# Mutants of a minibinder against an LprI-like domain protein

The target was the lysozyme inhibitor LprI-like N-terminal domain-containing protein from Pseudomonadota.

Target sequence: MKSLPPALALLAIATLAQAQEPTYNPAYAACMDKAGGVTAGMIDCIGTELATQDRRLNAAYRTLGQNLTPERRQRLQRTQRLWLQYRDANCDFYADPDGGSLARVAANECVLRETTERAAELERLR

Starting binder: MKKLTKTQKKILRLFVEWLVENGYDEDFDFDGEIAFSGAFWIFKNNGISKEQVIKEAKKIIKEMKK

Predicted starting complex, target first:
Amino acid sequence: MKSLPPALALLAIATLAQAQEPTYNPAYAACMDKAGGVTAGMIDCIGTELATQDRRLNAAYRTLGQNLTPERRQRLQRTQRLWLQYRDANCDFYADPDGGSLARVAANECVLRETTERAAELERLR
Amino acid sequence: MKKLTKTQKKILRLFVEWLVENGYDEDFDFDGEIAFSGAFWIFKNNGISKEQVIKEAKKIIKEMKK
Repeated sequence: MKSLPPALALLAIATLAQAQEPTYNPAYAACMDKAGGVTAGMIDCIGTELATQDRRLNAAYRTLGQNLTPERRQRLQRTQRLWLQYRDANCDFYADPDGGSLARVAANECVLRETTERAAELERLR
Repeated sequence: MKKLTKTQKKILRLFVEWLVENGYDEDFDFDGEIAFSGAFWIFKNNGISKEQVIKEAKKIIKEMKK
């Protein structure tokens, strides 16, 4: 009797790994492809997707806060303010003036990535 | 004062629509600034000041309340 092929075991592992990756709207990838590496177009694509992920973040923040005592809600608000300051400072570091237009794109991608990951984190907290 | 492109105005409207739908107004109180901080950052890095972003957002809010 032949053993189960290794490809089936790898598929199961790959499924778990993919559940951990950030998910953007499919339109984001299409927008980036259409931009063709042009900085202004890429930044516009990022800004459009950021509006989606920012909406998601704000909804998650509001929903989490609604289920908390007033004291824990105040702590969440203070934590969110600190996180916003961290995100902005961290992504501003990516905006290296010596790095040209690629550094500008990287800084915008940083804000999108950080916002998306925070939204997912707050959603996991309930 | 730097002008927003047509695409940049469209993107800004996406951020503003959520604020209005959720009861934030043009005064941008403390919670409104938290909710809108992503817009401030992204436009700042495109050379558009916070003051200009607020000015344009207020125009959009007034249009939506008509």

All structures and binding outcomes below were predicted by computation, and none was measured in an assay.

## Helix 1, the loop and the start of helix 2

Y24L with F30M left the prediction essentially level with the starting binder, which remained the baseline. In the binder's loop, leucine gave up the tyrosine's hydrogen bond to target R62. On helix 2, methionine kept the phenylalanine's contact with target R81 and also reached Q77, so the two effects may have offset each other.

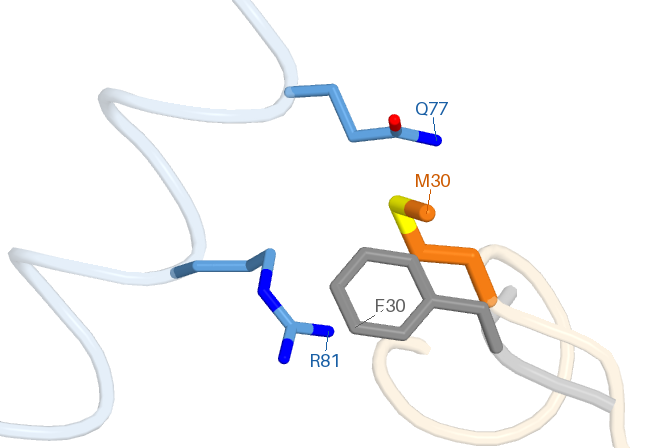
F30M beside target Q77 and R81, with the old side chain in gray, the new one in orange and target residues in blue. The close-ups each come from a single predicted structure, whose polar contacts are dashed; the text follows the consensus of the predictions, so the two can differ.

F15V with Y24E came out behind in the prediction. On helix 1, F15 had rested against target L50, A51 and D54, whereas the shorter valine only grazed D54. Glutamate did not keep the loop's hydrogen bond to target R62, and the binder shifted. Either loss could have contributed.

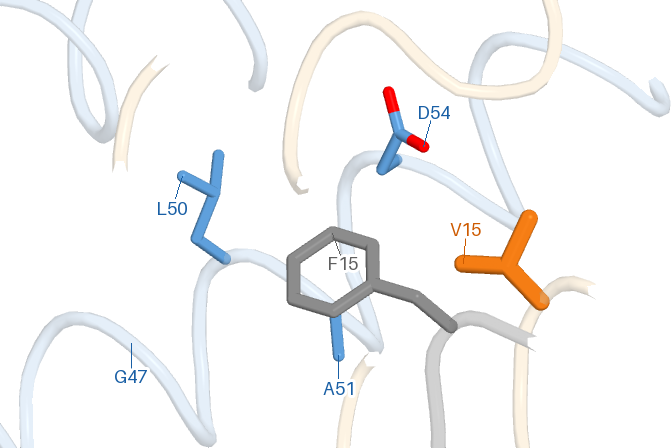
F15V with target G47, L50, A51 and D54.

F15M alone also gave a predicted loss. Methionine still met target A51 and D54 but no longer L50, and neighbouring binder residues I11 and L14 lost some packing. The broad, rigid ring probably filled this patch better than a flexible chain.

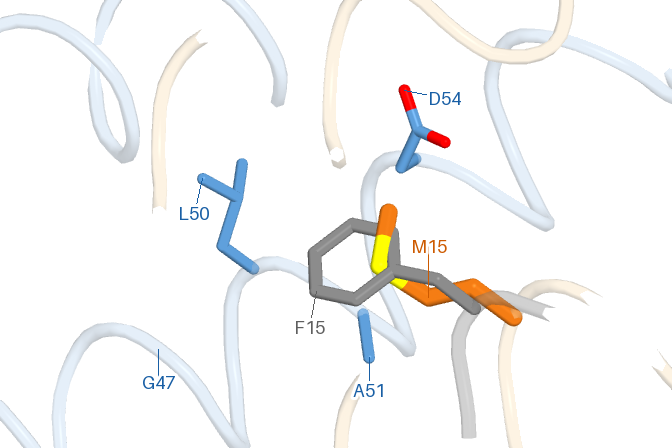
F15M with target G47, L50, A51 and D54.

With I34D and S37L, the modelled interface deteriorated sharply. Both helix 2 residues had lain against target L84, with I34 also touching target R81 and S37 hydrogen bonding to target R87. The mutant could not be placed reliably. A carboxylate beside a leucine and the loss of the serine hydroxyl were both plausible costs.

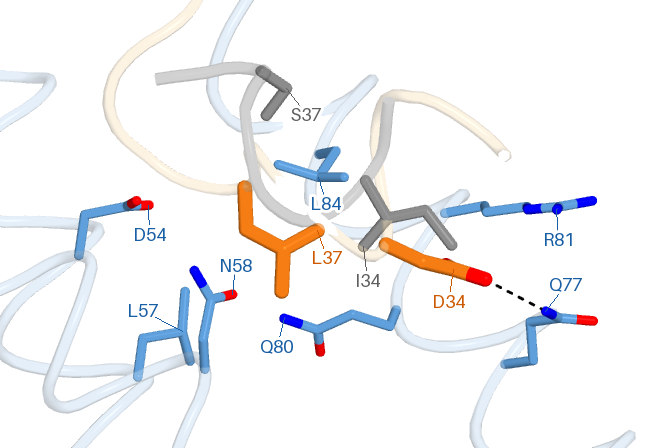
I34D and S37L among target residues including Q80, R81 and L84.

E17P with Y24E was expected to hurt binding. Binder E17 had only brushed target R55, but proline lacks a backbone amide hydrogen and may have disrupted helix 1. Y24E again removed the tyrosine that bonded to target R62. No dependable pose emerged to distinguish these explanations.

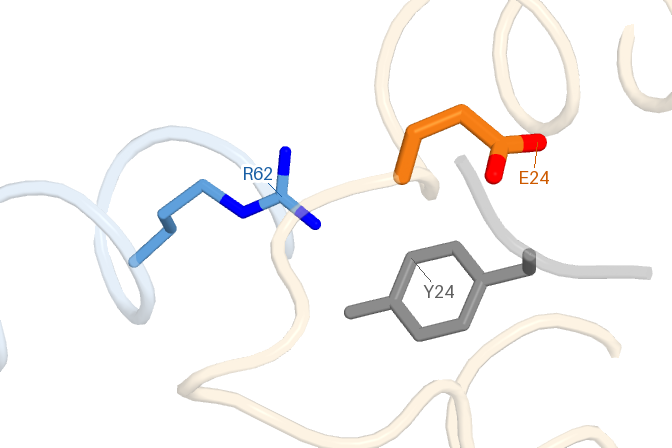
Y24E near target R62, with the mutant overlaid on the baseline pose.

Q8D fell behind the baseline in the prediction. The glutamine on helix 1 had made only glancing contact with target D44. Aspartate put a second negative charge close to it, suggesting that repulsion mattered even at a lightly engaged position.

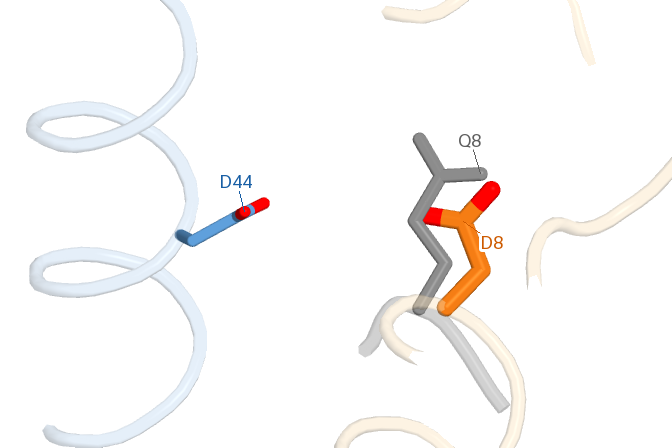
Q8D beside target D44.

T7K brought a predicted loss. Lysine lay against target D44 as threonine had, but formed no salt bridge despite its complementary charge. The contacts did not explain the decline.

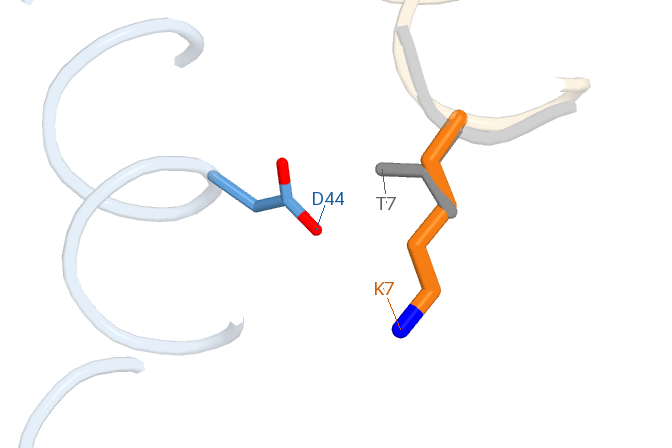
T7K beside target D44.

F15V with I34T produced a large predicted loss. The mutations shrank hydrophobic side chains on both helices, one facing target L50 and A51, the other target R81 and L84. The binder's placement became uncertain, possibly because both anchors were reduced at once.

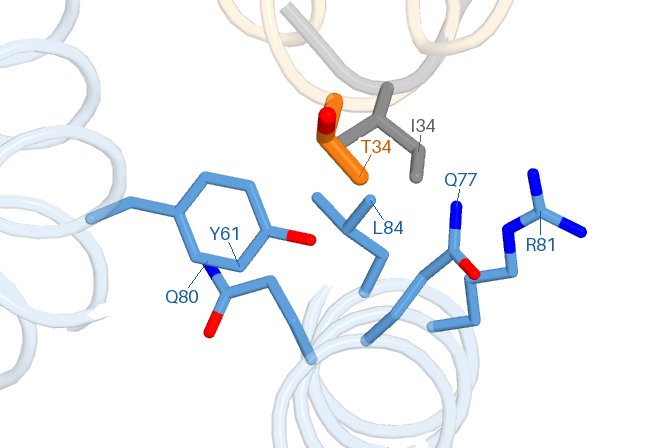
I34T with target Y61, Q77, Q80, R81 and L84.

E17S made no appreciable difference to the prediction and was not kept. Serine hydrogen bonded to target R55, which glutamate had scarcely reached. Such a bond may be worth little where water can supply the same interaction.

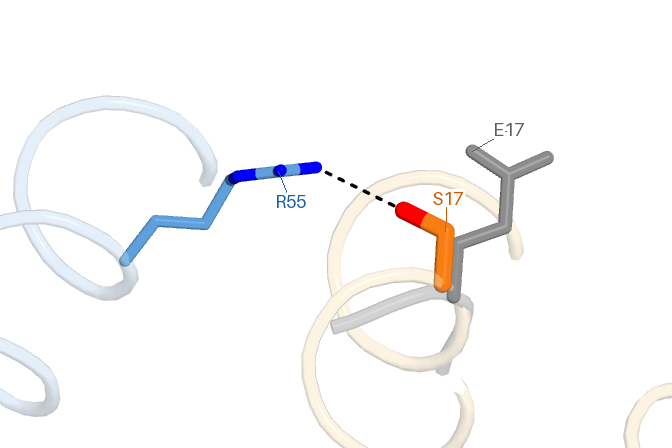
E17S beside target R55.

## The central groove and its flanks

G38P with N45L came out far behind in the prediction. On helix 2, G38 had sat lightly against target L50, D54 and R87, and binder N45 against target A95, R104 and N108. The mutant had no trustworthy pose. Proline may have distorted the helix, although its effect could not be separated from that of leucine.

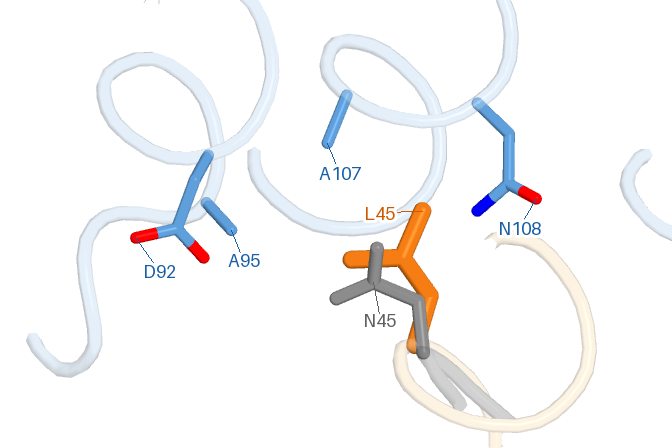
N45L with target D92, A95, A107 and N108.

W18G improved the modelled interface and became the baseline. The helix 1 tryptophan had covered target R55 and N58, while glycine hardly touched R55. Binder N22 lost a hydrogen bond to target R62, but now bonded to the backbone of target R55 and settled against N58 and A59. The bulky indole had perhaps prevented this closer approach.

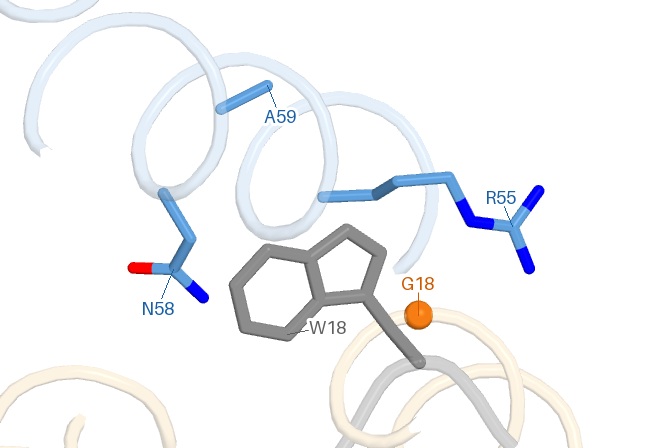
W18G with target R55, N58 and A59.

Adding E21F and F30W gave neither a predicted gain nor a loss, and the baseline stood. Phenylalanine kept binder E21's packing against target R55 but not its salt bridge. Tryptophan left target Q77 and R81, where binder F30 had lain, and only skimmed target R62. The lost contacts were apparently dispensable here.

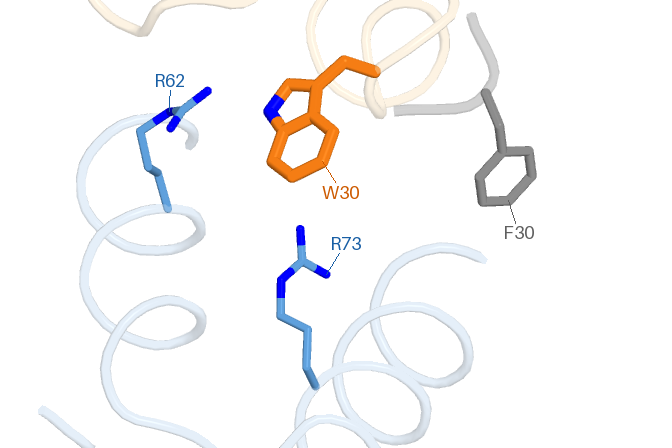
F30W near target R62 and R73, with the baseline binder overlaid on the mutant pose.

The modelled interface deteriorated with A35I. Isoleucine preserved the backbone hydrogen bond to target N58 and added packing against N58 and Y61. Farther along helix 2, however, S37 and W41 lost their hydrogen bonds to target R87 and D92, respectively. The larger side chain may have nudged the helix out of position.

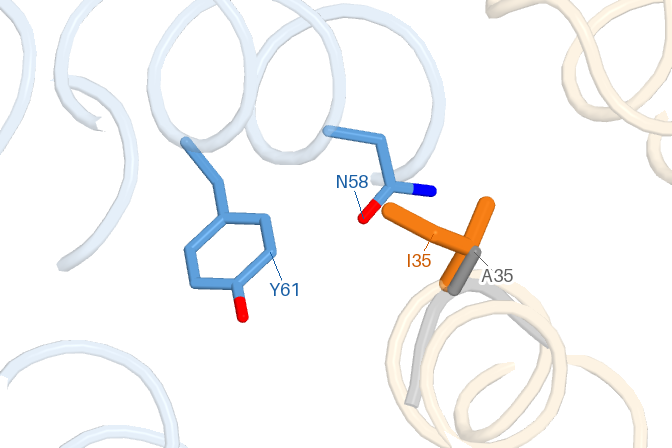
A35I with target N58 and Y61.

## Helix 2 and neighbouring helix 1 contacts

F30Q with I42F yielded a large predicted gain, and both joined W18G in the baseline. Binder I42 had contacted target L50 and N108, whereas phenylalanine lay across I43, G47 and L50. Because target G47 has no side chain, it plausibly left a shallow hollow suited to a flat ring. Binder Q30 stayed against target R81, and binder D31 and I34 picked up contacts with target Y61. Neither mutation was tested alone.

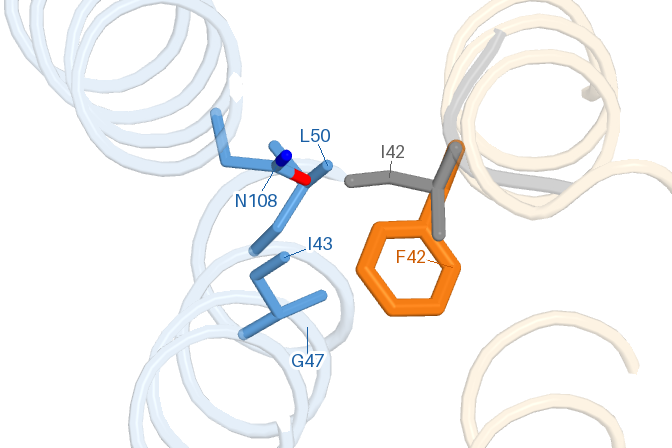
I42F with target I43, G47, L50 and N108.

N22Y with G38L was expected to hurt binding severely. Tyrosine traded the asparagine's contact with target N58 for packing on R55 and R62, returning bulk to the region that W18G had cleared. Leucine reached target L50, V111 and T115, but also pressed against the charged D54 and R87 without offering them a hydrogen bond. Either crowding or burial of these charges could have outweighed the extra packing.

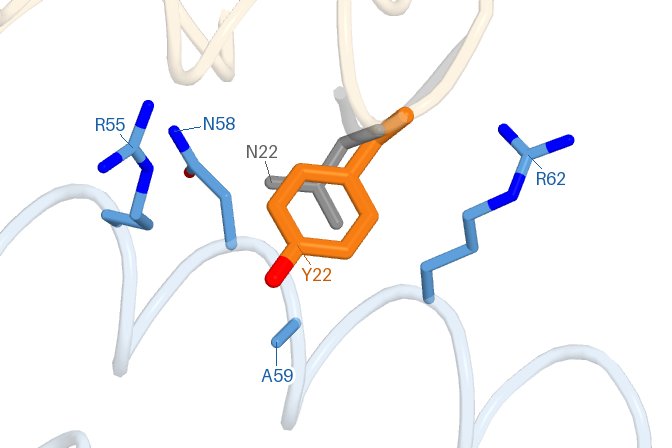
N22Y with target R55, N58, A59 and R62.

D31E with G38Q came out ahead in the prediction, and both were carried forward. Glutamine fitted against target L50, D54 and T115 and, unlike leucine, hydrogen bonded to D54 and R87, suggesting that this space suited a polar tip. Glutamate retained the aspartate's hydrogen bonds to target Y61 and Q77 and added packing against both. The pair prevailed despite the loss of salt bridges from binder positions 31 and 44 to target R73 and D92.

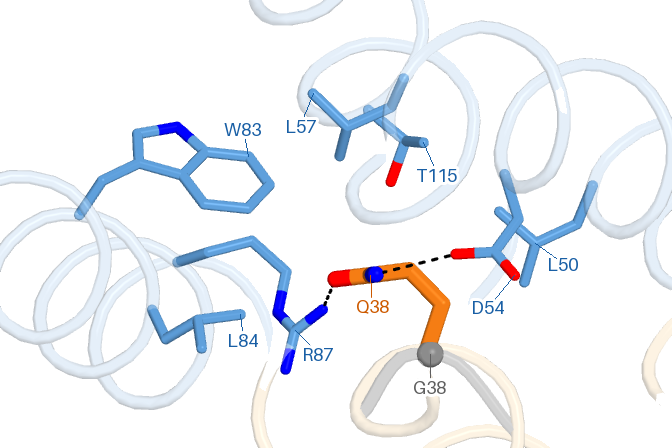
G38Q among target residues including L50, D54, R87 and T115.

I11M with E31M caused a large predicted loss. On helix 1, methionine met target D44 and G47 just as isoleucine had. At binder position 31, it stayed against target Y61 and Q77 but forfeited the hydrogen bonds, and binder A35 lost its backbone bond to target N58. These polar losses seemed the likelier cause, though the mutations were not separated.

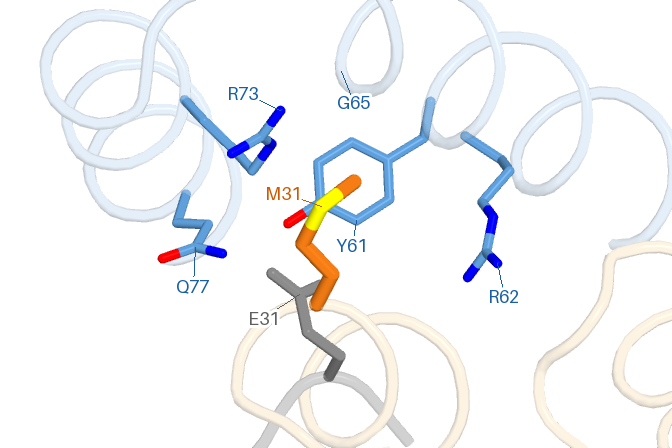
E31M among target residues including Y61, R73 and Q77.

I11H with Q30N trailed the baseline in the prediction. Histidine added hydrogen bonds to target D44, but the shorter asparagine lost the bond that binder Q30 made to target Q77 in this baseline. Binder I34 and S37 also came away from target L84, so the new helix 1 bonds may not have compensated for a looser helix 2.

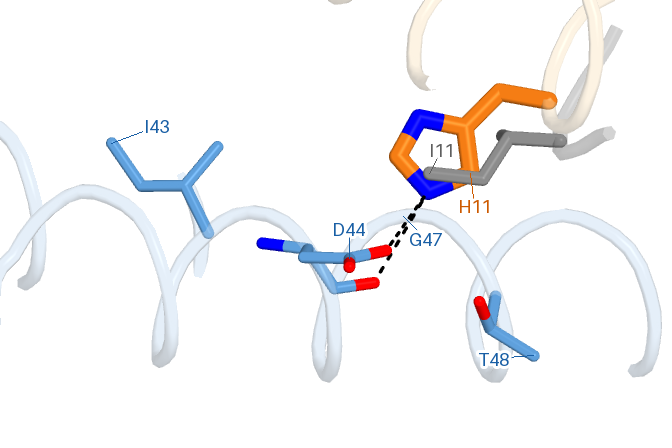
I11H with target I43, D44, G47 and T48.

## The interface as a whole

The best design carried W18G, F30Q, D31E, G38Q and I42F. It came out far ahead of the starting binder in the prediction, with a confidently modelled interface.

Final binder: MKKLTKTQKKILRLFVEGLVENGYDEDFDQEGEIAFSQAFWFFKNNGISKEQVIKEAKKIIKEMKK

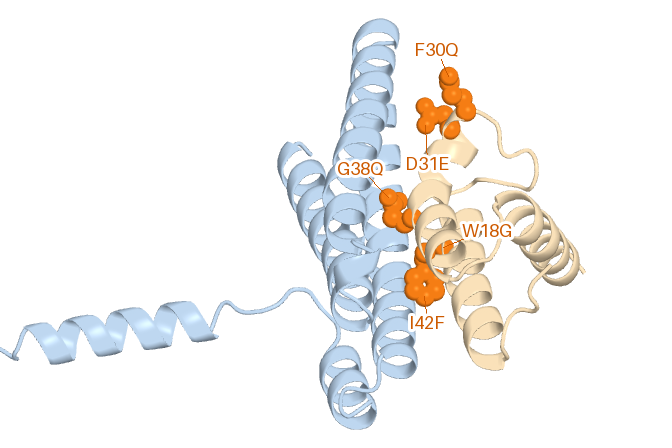
The final complex, with the target in pale blue, the binder in pale orange and side chains that differ from the start as orange spheres.

The predictions favored a binder with hydrophobic anchors on both helices: F15 and F42 around target L50, I34 against target L84, and W41, which was never varied, against target A107 and V111. Beside these they favored long polar side chains that both packed and hydrogen bonded, with binder Q38 reaching target D54 and R87, and binder Q30 and E31 engaging the patch around target Q77. Support for positions 30, 31, 34, 38 and 42 came only from paired mutations.

Small residues were preferred at binder positions 18 and 35, near target N58. The predictions argued against an acidic residue at position 8 or lysine at position 7, both beside target D44, and against replacing the F15 ring. With less certainty, they also disfavored prolines within the helices, small polar residues at position 34, and nonpolar replacements at positions 31 and 38, where the target offered hydrogen bonding partners.